The target is the cytosolic fatty-acid binding proteins domain-containing protein from Pieridae.

Target sequence: MDFLGKIYKLDRSENFEEFLASLNLPEDKIAQIKIKTSQTLTKEGDNYVLTTILPDGKKEMKFQSGVEFDEKVSPEVTAKTTFTVSGNKVTQKQTFDDGKTINYVREFTADTLKVTLTSSFWDGTAVRYYVAE

Starting nanobody, numbered sequentially along the chain: QVQLVESGGGLVQAGGSLRLSCAASGITVSKYYMAWYRQDPGKQRALVARINDSGIIKYDDSVKGRFTISRDNAKNTVHLQMNSLKPEDTAVYYCNARTFLFLLSYWGQGTQVTVSS

Here is the predicted structure of the unmutated complex.
Amino acid sequence: MDFLGKIYKLDRSENFEEFLASLNLPEDKIAQIKIKTSQTLTKEGDNYVLTTILPDGKKEMKFQSGVEFDEKVSPEVTAKTTFTVSGNKVTQKQTFDDGKTINYVREFTADTLKVTLTSSFWDGTAVRYYVAE
Amino acid sequence: QVQLVESGGGLVQAGGSLRLSCAASGITVSKYYMAWYRQDPGKQRALVARINDSGIIKYDDSVKGRFTISRDNAKNTVHLQMNSLKPEDTAVYYCNARTFLFLLSYWGQGTQVTVSS
């Protein structure tokens, strides 16, 4: 898998601002969420680590394919989250305690990462495009 | 500027009822997760009841069947009807508003509920 361990840097997005608007967030919080990030996926045996690289740190999510875990989305909100790895395609489903869901489809190539975002509460589709460093 | 103002607390005998109100300004209650929390001395605030932006309601098990959360969108208020009150319901009750992902969280000043035996 030639995509493992590569750093993919956010390049552009489609409909992401419309998705953020569906969350009823104030403008200053929208600006905070739109900061540029990078992602990298690593593997040790059956364990995967998805690392989100931020300007002032990093956030790591450790998972096994198909195994549900508690993902702390924010200090007050936890999702039941399952990642599924199939070849170069990694899906992530977040389910919240009120029944809302968010789905992410990550499609890796040697040079690109495409993240497609859908949800139970917004009828659009958002896409984020990343380029390998 | 967001304000949440609680009212309707007070002293009541066990078995009695109270209705708490939360008047909101600076937000539209129908677009937020609105909730009531309680705080006991020396403890962290605990969720009592929550109504989400689609009207889905969650109650703490200890109040289910006795308390009812409701939302009046025209008056931009949230209520907690508290029936069959017990001494253990004695606490400060807080109105809370947050978005789905909680990137913002607003709190009222609290209202005291005291249930005498």
């Amino acid at each position: 898998m030639d995509f493992l361990g590569k750093i993919y840097k956010l390049d552009r997005s489609e409909n992401f601002e419309e998705f953020l608007a569906s969350l009823n967030l104030p403008e200053d919080k929208i600006a905070q969420i739109k900061i540029k990030t990078s992602q990298t996926l690593t593997k040790e045996g059956d364990n995967y680590v998805l690392t989100t690289i931020l300007p002032d740190g990093k956030k790591e999510m450790k998972f096994q394919s198909g195994v549900e875990f508690d993902e702390k989305v924010s200090p007050e909100v936890t999702a039941k989250t399952t990642f599924t790895v199939s070849g170069n395609k990694v899906t992530q489903k977040q389910t919240f305690d009120d029944g809302k869901t968010i789905n992410y489809v990550r499609e890796f190539t040697a040079d690109t990462l495409k993240v497609t975002l859908t949800s139970s509460f917004w009828d659009g589709t958002a896409v984020r495009y990343y380029v390998a460093e | 500027q967001v304000q949440l103002v609680e009212s309707g607390g007070g002293l009541v005998q066990a078995g009695g009822s109270l209705r708490l109100s939360c008047a909101a300004s600076g937000i539209t209650v129908s677009k937020y997760y609105m909730a009531w929390y309680r705080q006991d001395p020396g403890k962290q605030r605990a969720l009592v009841a929550r109504i989400n932006d689609s009207g889905i309601i969650k109650y703490d098990d200890s109040v289910k069947g006795r308390f009812t959360i409701s939302r009046d969108n025209a008056k931009n208020t949230v209520h907690l009807q508290m029936n069959s009150l017990k001494p253990e319901d004695t606490a400060v009750y807080y109105c809370n508003a947050r978005t789905f992902l909680f990137l913002l969280s607003y709190w009222g000043q609290g209202t005291q509920v005291t249930v005498s035996s």

All structures and binding outcomes here were computed, not measured.

## Variant 1: D53T+L104I

The binder's D53, in CDR2, formed a salt bridge with target K100, while L104, in CDR3, rested against target P26 and K29. D53T+L104I was predicted to be highly unfavorable for binding. No reliable complex emerged. Losing the charge or moving the leucine's branch point could have been responsible.

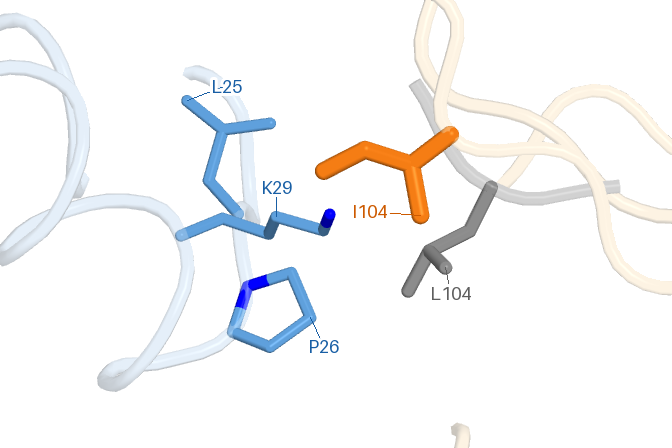
L104I near target L25, P26 and K29, with the old side chain gray, the new one orange and target residues blue. These views use one predicted model apiece and draw its polar contacts as dashes; the text goes by what most predictions agree on, which may be fewer bonds.

## Variant 2: T99K+F102H

In CDR3, T99 lay against target L25, and F102 against target E76 and V77. With T99K+F102H, the binder was predicted to grip the target far worse. Its placement became uncertain. Both edits put more polar groups beside hydrophobic target residues, a plausible cost.

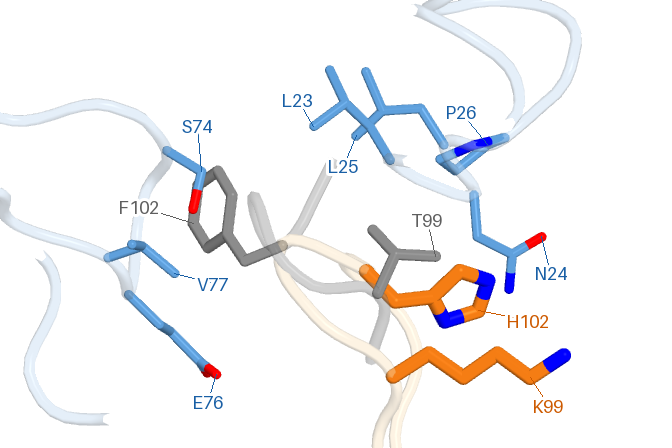
T99K+F102H near target L25, E76 and V77.

## Variant 3: Y32G+R98N

The binder's Y32, in CDR1, grazed target N24, and R98, in CDR3, grazed target E76 and V77. With Y32G+R98N installed, the model gave a greatly inferior binder. It found no dependable binding mode. Such light contacts hardly explained the loss, so either residue may have supported the binder's loops.

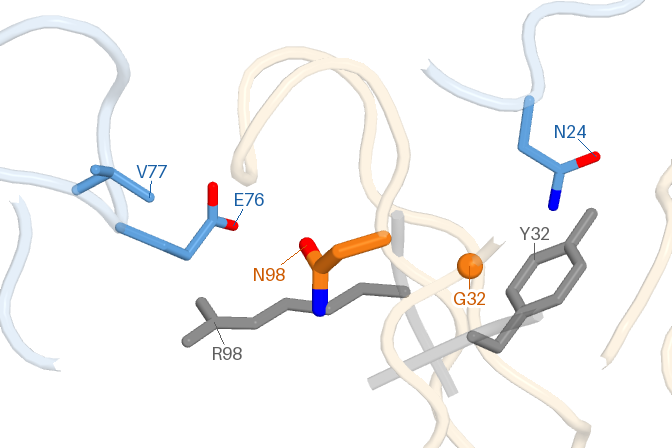
Y32G+R98N near target N24, E76 and V77.

## Variant 4: F102Y

This edit added a hydroxyl to the binder ring lying against target E76 and V77. The F102Y variant was predicted to bind about as well as the running best, still the starting design. Tyrosine kept the same partners, suggesting room for the hydroxyl, while binder Y33 traded its hydrogen bond to target K100 for packing.

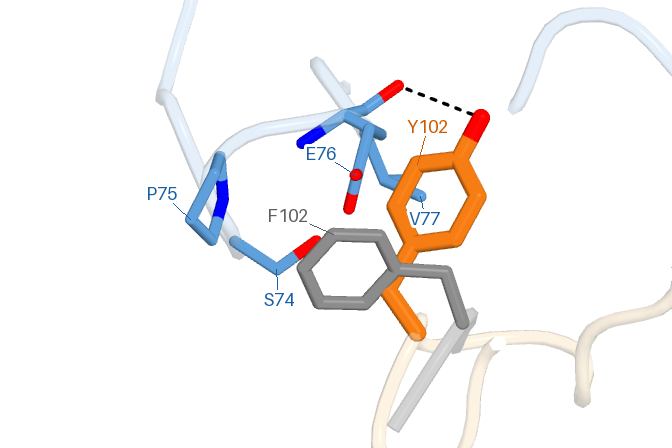
F102Y near target S74, E76 and V77.

## Variant 5: R50K+L103M

The binder's R50, in CDR2, formed a salt bridge with target D97, and L103, in CDR3, touched target L25. Once R50K+L103M was made, the predicted interaction was undermined. The complex could not be modelled with confidence. Charge and hydrophobicity were conserved, so side-chain shape may have mattered at either site.

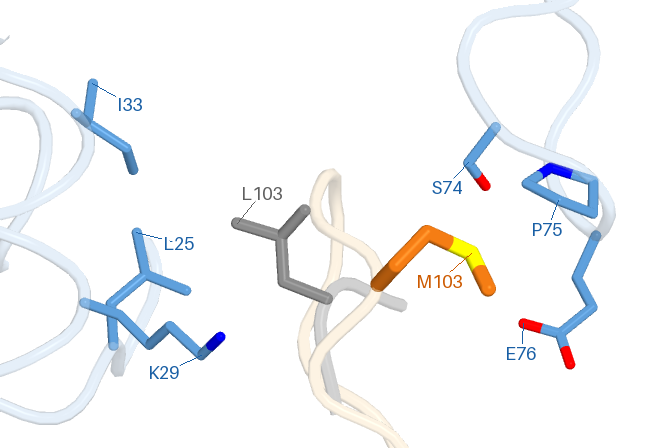
L103M near target L25, K29 and I33.

## Variant 6: I56S+L101Q

I56, in CDR2, only brushed target D98. L101, in CDR3, sat against target F96 and hydrogen-bonded through its backbone to target S74. I56S+L101Q was computed to be very unfavorable for binding. No trustworthy arrangement resulted. A polar amide beside F96 seemed the likelier problem, though the edits were not separated.

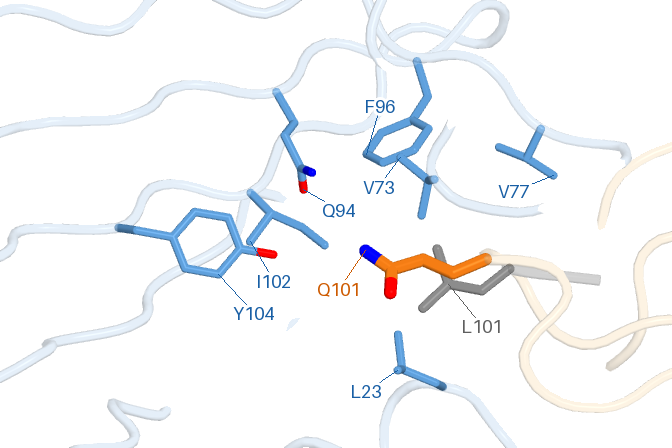
L101Q near target L23, V73, F96 and I102.

## Variant 7: F100L

The binder's F100, in CDR3, nestled among target L23, F96, K100, I102 and F121. With F100L, the binder was predicted to grip the target better, and it became the running best.

Leucine kept these partners except I102. Binder Y32 gained a hydrogen bond to the backbone of target N24, and binder R98 settled against target V77. The smaller side chain may have let the loops seat more comfortably while still filling this hydrophobic site.

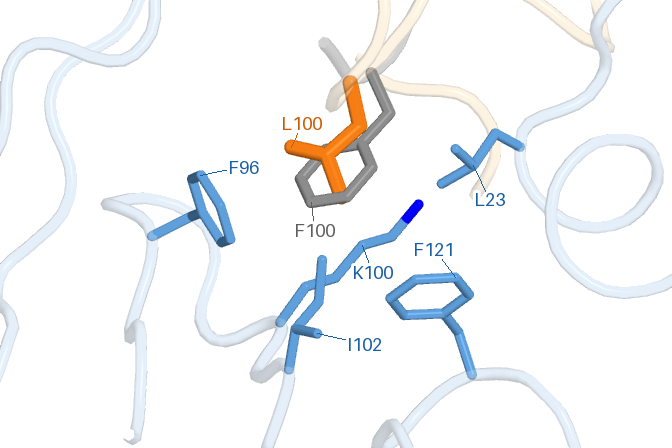
F100L near target L23, F96, K100, I102 and F121.

## Variant 8: S54D

S54, in CDR2, had no consistent contact with the target. With S54D installed, the model gave a binder roughly equivalent to the running best, and the edit was not kept. The aspartate formed a salt bridge with target K100, but hydrogen bonds from binder Y32 to target N24 and binder Y33 to target K100 disappeared. Gain and losses may have cancelled.

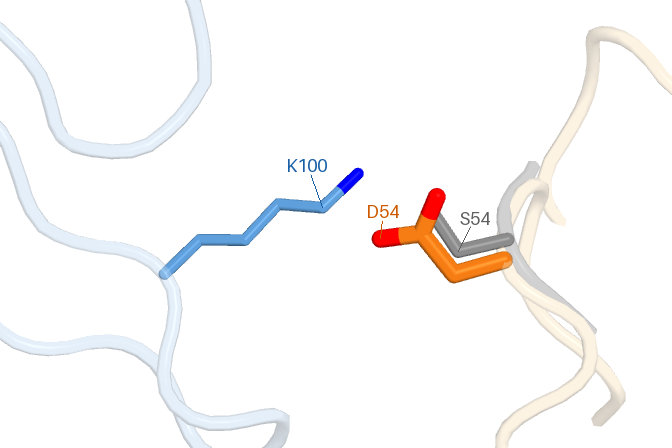
S54D near target K100.

## Variant 9: T99V

The binder's T99 lay against target L25. The T99V variant was predicted to bind about as well, leaving the running best unchanged. Valine, similar in shape to threonine, kept the contact, so the hydroxyl appeared dispensable.

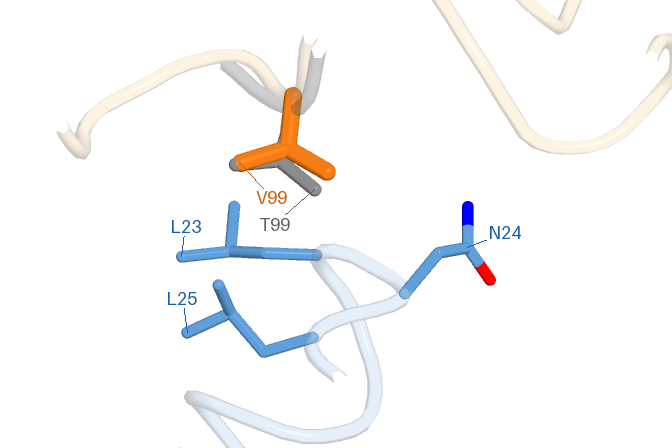
T99V near target L23, N24 and L25.

## Variant 10: S54D+F102Y

Neither S54 nor F102 of the binder touched the target steadily in the running best. Once S54D+F102Y was made, the predicted interaction was preserved at about the same level, and neither edit was carried forward. D54 again paired with target K100 without evident benefit, while Y102 found no lasting partner.

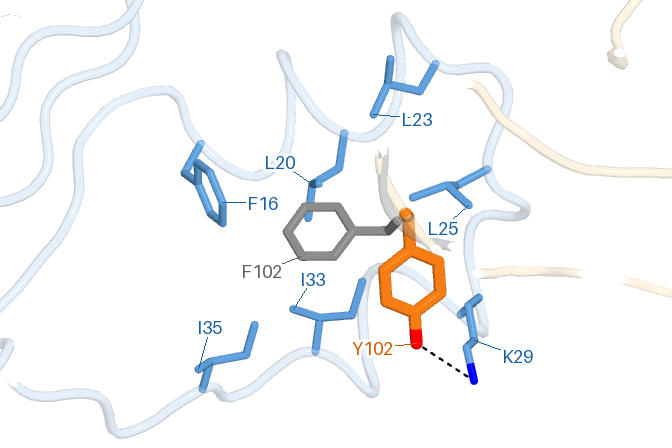
F102Y with target residues including L20, L23, L25 and I33.

## Variant 11: Y32M+L100I

The binder's Y32 hydrogen-bonded to the backbone of target N24, and L100 contacted target L23, F96, K100 and F121. Y32M+L100I was predicted to be unfavorable for binding.

Methionine only skimmed N24, and isoleucine no longer reached L23 or F96. Binder Y33 lost its hydrogen bond to target K100, and binder R98 left target V77. The missing tyrosine hydroxyl and the poorer hydrophobic fit could both have contributed.

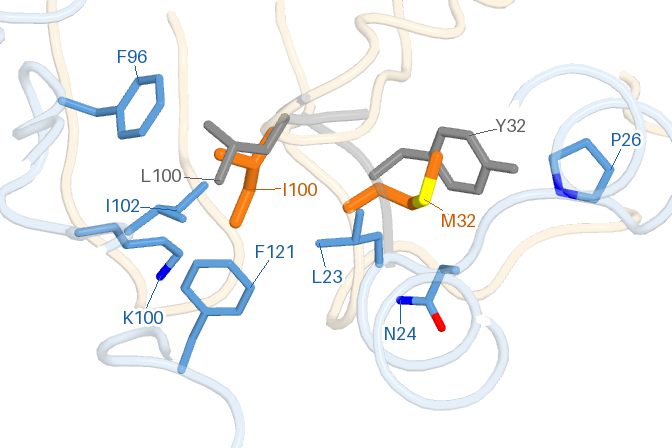
Y32M+L100I near target N24, L23, F96 and F121.

## Variant 12: S105A

S105, in CDR3, made only glancing contact with target E76. With S105A, the binder was predicted to grip the target better, and the edit joined F100L in the running best.

Alanine itself had no steady partner. However, binder L101 gained target V73 and binder F102 regained target E76 and V77, although binder R98 lost V77. The benefit was probably indirect, through a shift in how CDR3 sat.

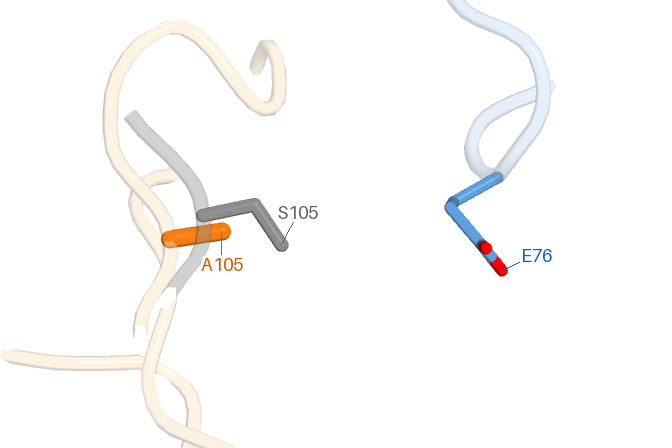
S105A near target E76.

## Variant 13: N52S+F102Y

N52, in CDR2, hydrogen-bonded to target D98, and binder F102 lay against target E76 and V77. With N52S+F102Y installed, the model gave a superior binder, and both edits were carried forward.

Serine replaced the hydrogen bond with simple contact, and tyrosine additionally reached target S74. Binder I56 closed onto target D98, though binder D53 also came near that like charge. A closer fit may have outweighed the repulsion. F102Y had been neutral in earlier backgrounds, but N52S was never tried alone, so the credit belonged to the pair.

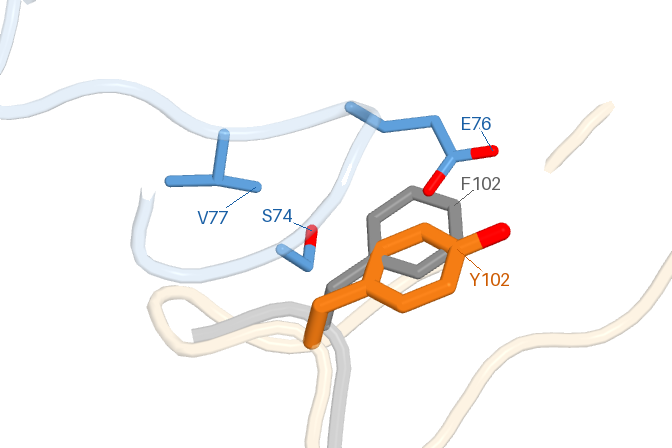
F102Y near target S74, E76 and V77.

## Variant 14: Y33S

Y33, in CDR1, leaned on target D98 and hydrogen-bonded to both it and target K100. The Y33S variant was predicted to bind far worse. No credible complex was found. Serine retained a hydroxyl but presumably lacked the ring's reach and packing surface.

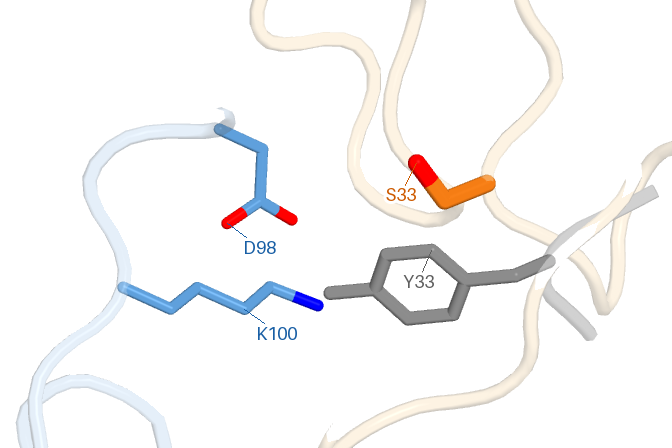
Y33S near target D98 and K100.

## Variant 15: L101V

The binder's L101 now sat among target L23, V73, F96 and I102. Once L101V was made, the predicted interaction was weakened. Valine kept those partners, but binder Y102 lost target V77, while binder W107 picked up target E76. The shorter side chain probably filled the site less well and shifted the loop.

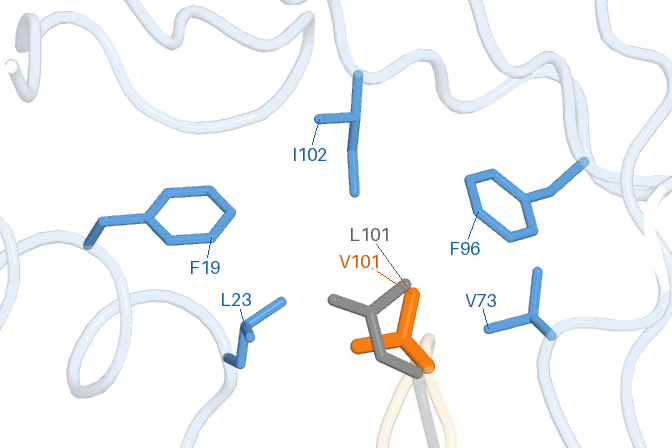
L101V near target L23, V73, F96 and I102.

## Variant 16: R50Y+L103E

The binder's R50 paired with target D97, and L103 touched target L25. R50Y+L103E was computed to be unfavorable for binding.

Tyrosine hydrogen-bonded to the backbone of target D98, but the salt bridges from binder positions 50 and 58 to D97 were gone. Glutamate moved to target P75, and binder Y102 left target S74 and E76 for L20. Lost charge pairing and a displaced CDR3 were both plausible causes.

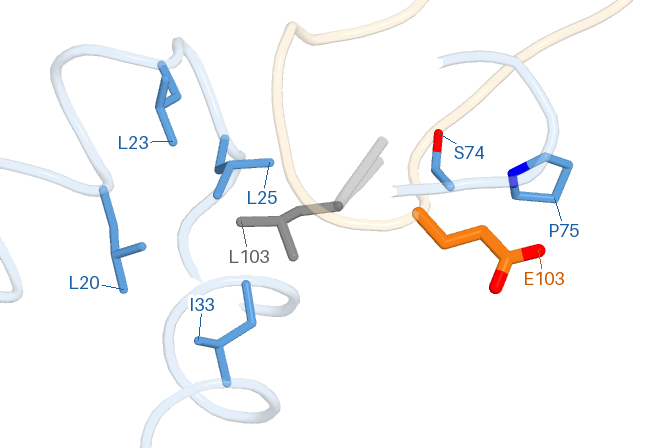
L103E near target L25, S74 and P75.

## Variant 17: L100F+Y102F

The binder's L100 contacted target L23, F96, K100 and F121, and Y102 contacted target S74, E76 and V77. With L100F+Y102F, which restored the starting residues, the binder was predicted to grip the target worse.

Binder F100 regained target I102, but binder L101 lost that residue and target L23. Binder F102 kept only target E76. The larger ring at 100 may have crowded its neighbor, consistent with variant 7, though the edit at 102 may also have contributed.

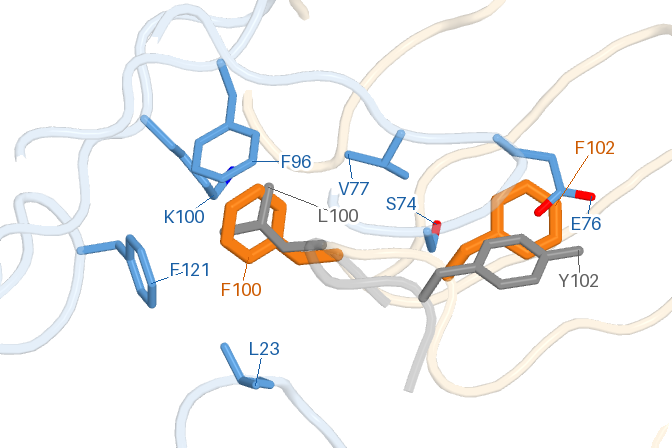
L100F+Y102F near target L23, F96, F121, S74, E76 and V77.

## Variant 18: Y33D

The binder's Y33 still bridged target D98 and K100. With Y33D installed, the model gave a far inferior binder. Its position on the target was unresolved. Aspartate may have repelled D98, but uncharged serine had also fared very poorly, pointing to loss of the tyrosine as the shared cause.

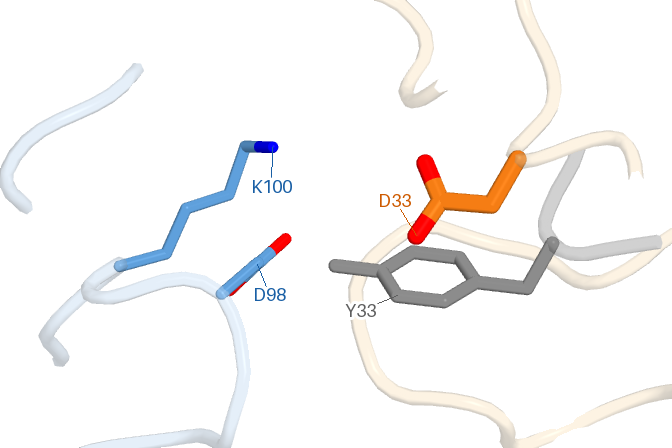
Y33D near target D98 and K100.

## The final design

The best design was variant 13, carrying N52S+F100L+F102Y+S105A. Its interface was modelled confidently, and it was predicted to bind far better than the start.

Final sequence: QVQLVESGGGLVQAGGSLRLSCAASGITVSKYYMAWYRQDPGKQRALVARISDSGIIKYDDSVKGRFTISRDNAKNTVHLQMNSLKPEDTAVYYCNARTLLYLLAYWGQGTQVTVSS

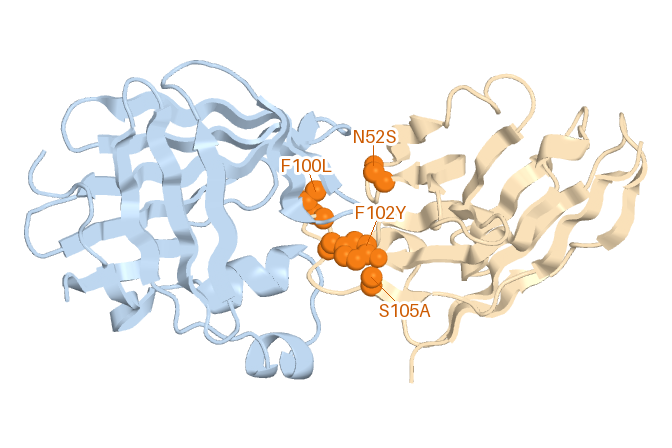
The final complex, with the target pale blue, the binder pale orange and side chains that differ from the start as orange spheres.

## What the target wants

The predictions favored a well-fitted hydrophobic CDR3 against target L23, V73, F96, I102 and F121. Leucine was preferred to phenylalanine at binder position 100 and to valine at 101. Binder L103 and L104 covered target L25, where threonine or valine served at 99. Tyrosine suited 102, alongside serine at 52, and alanine was favored at 105.

On the polar side, the predictions favored binder Y33 spanning target D98 and K100. The best design also kept binder R50 and K58 opposite target D97, binder D53 opposite target K100, and binder Y32 at target N24, although none was tested alone. An extra salt bridge from position 54 brought no predicted gain.

The clearest things to avoid were short polar replacements for Y33 and a shorter side chain at 101. Paired edits also argued, less directly, against charge at 99 or 103, a polar side chain at 101, and isoleucine at 100.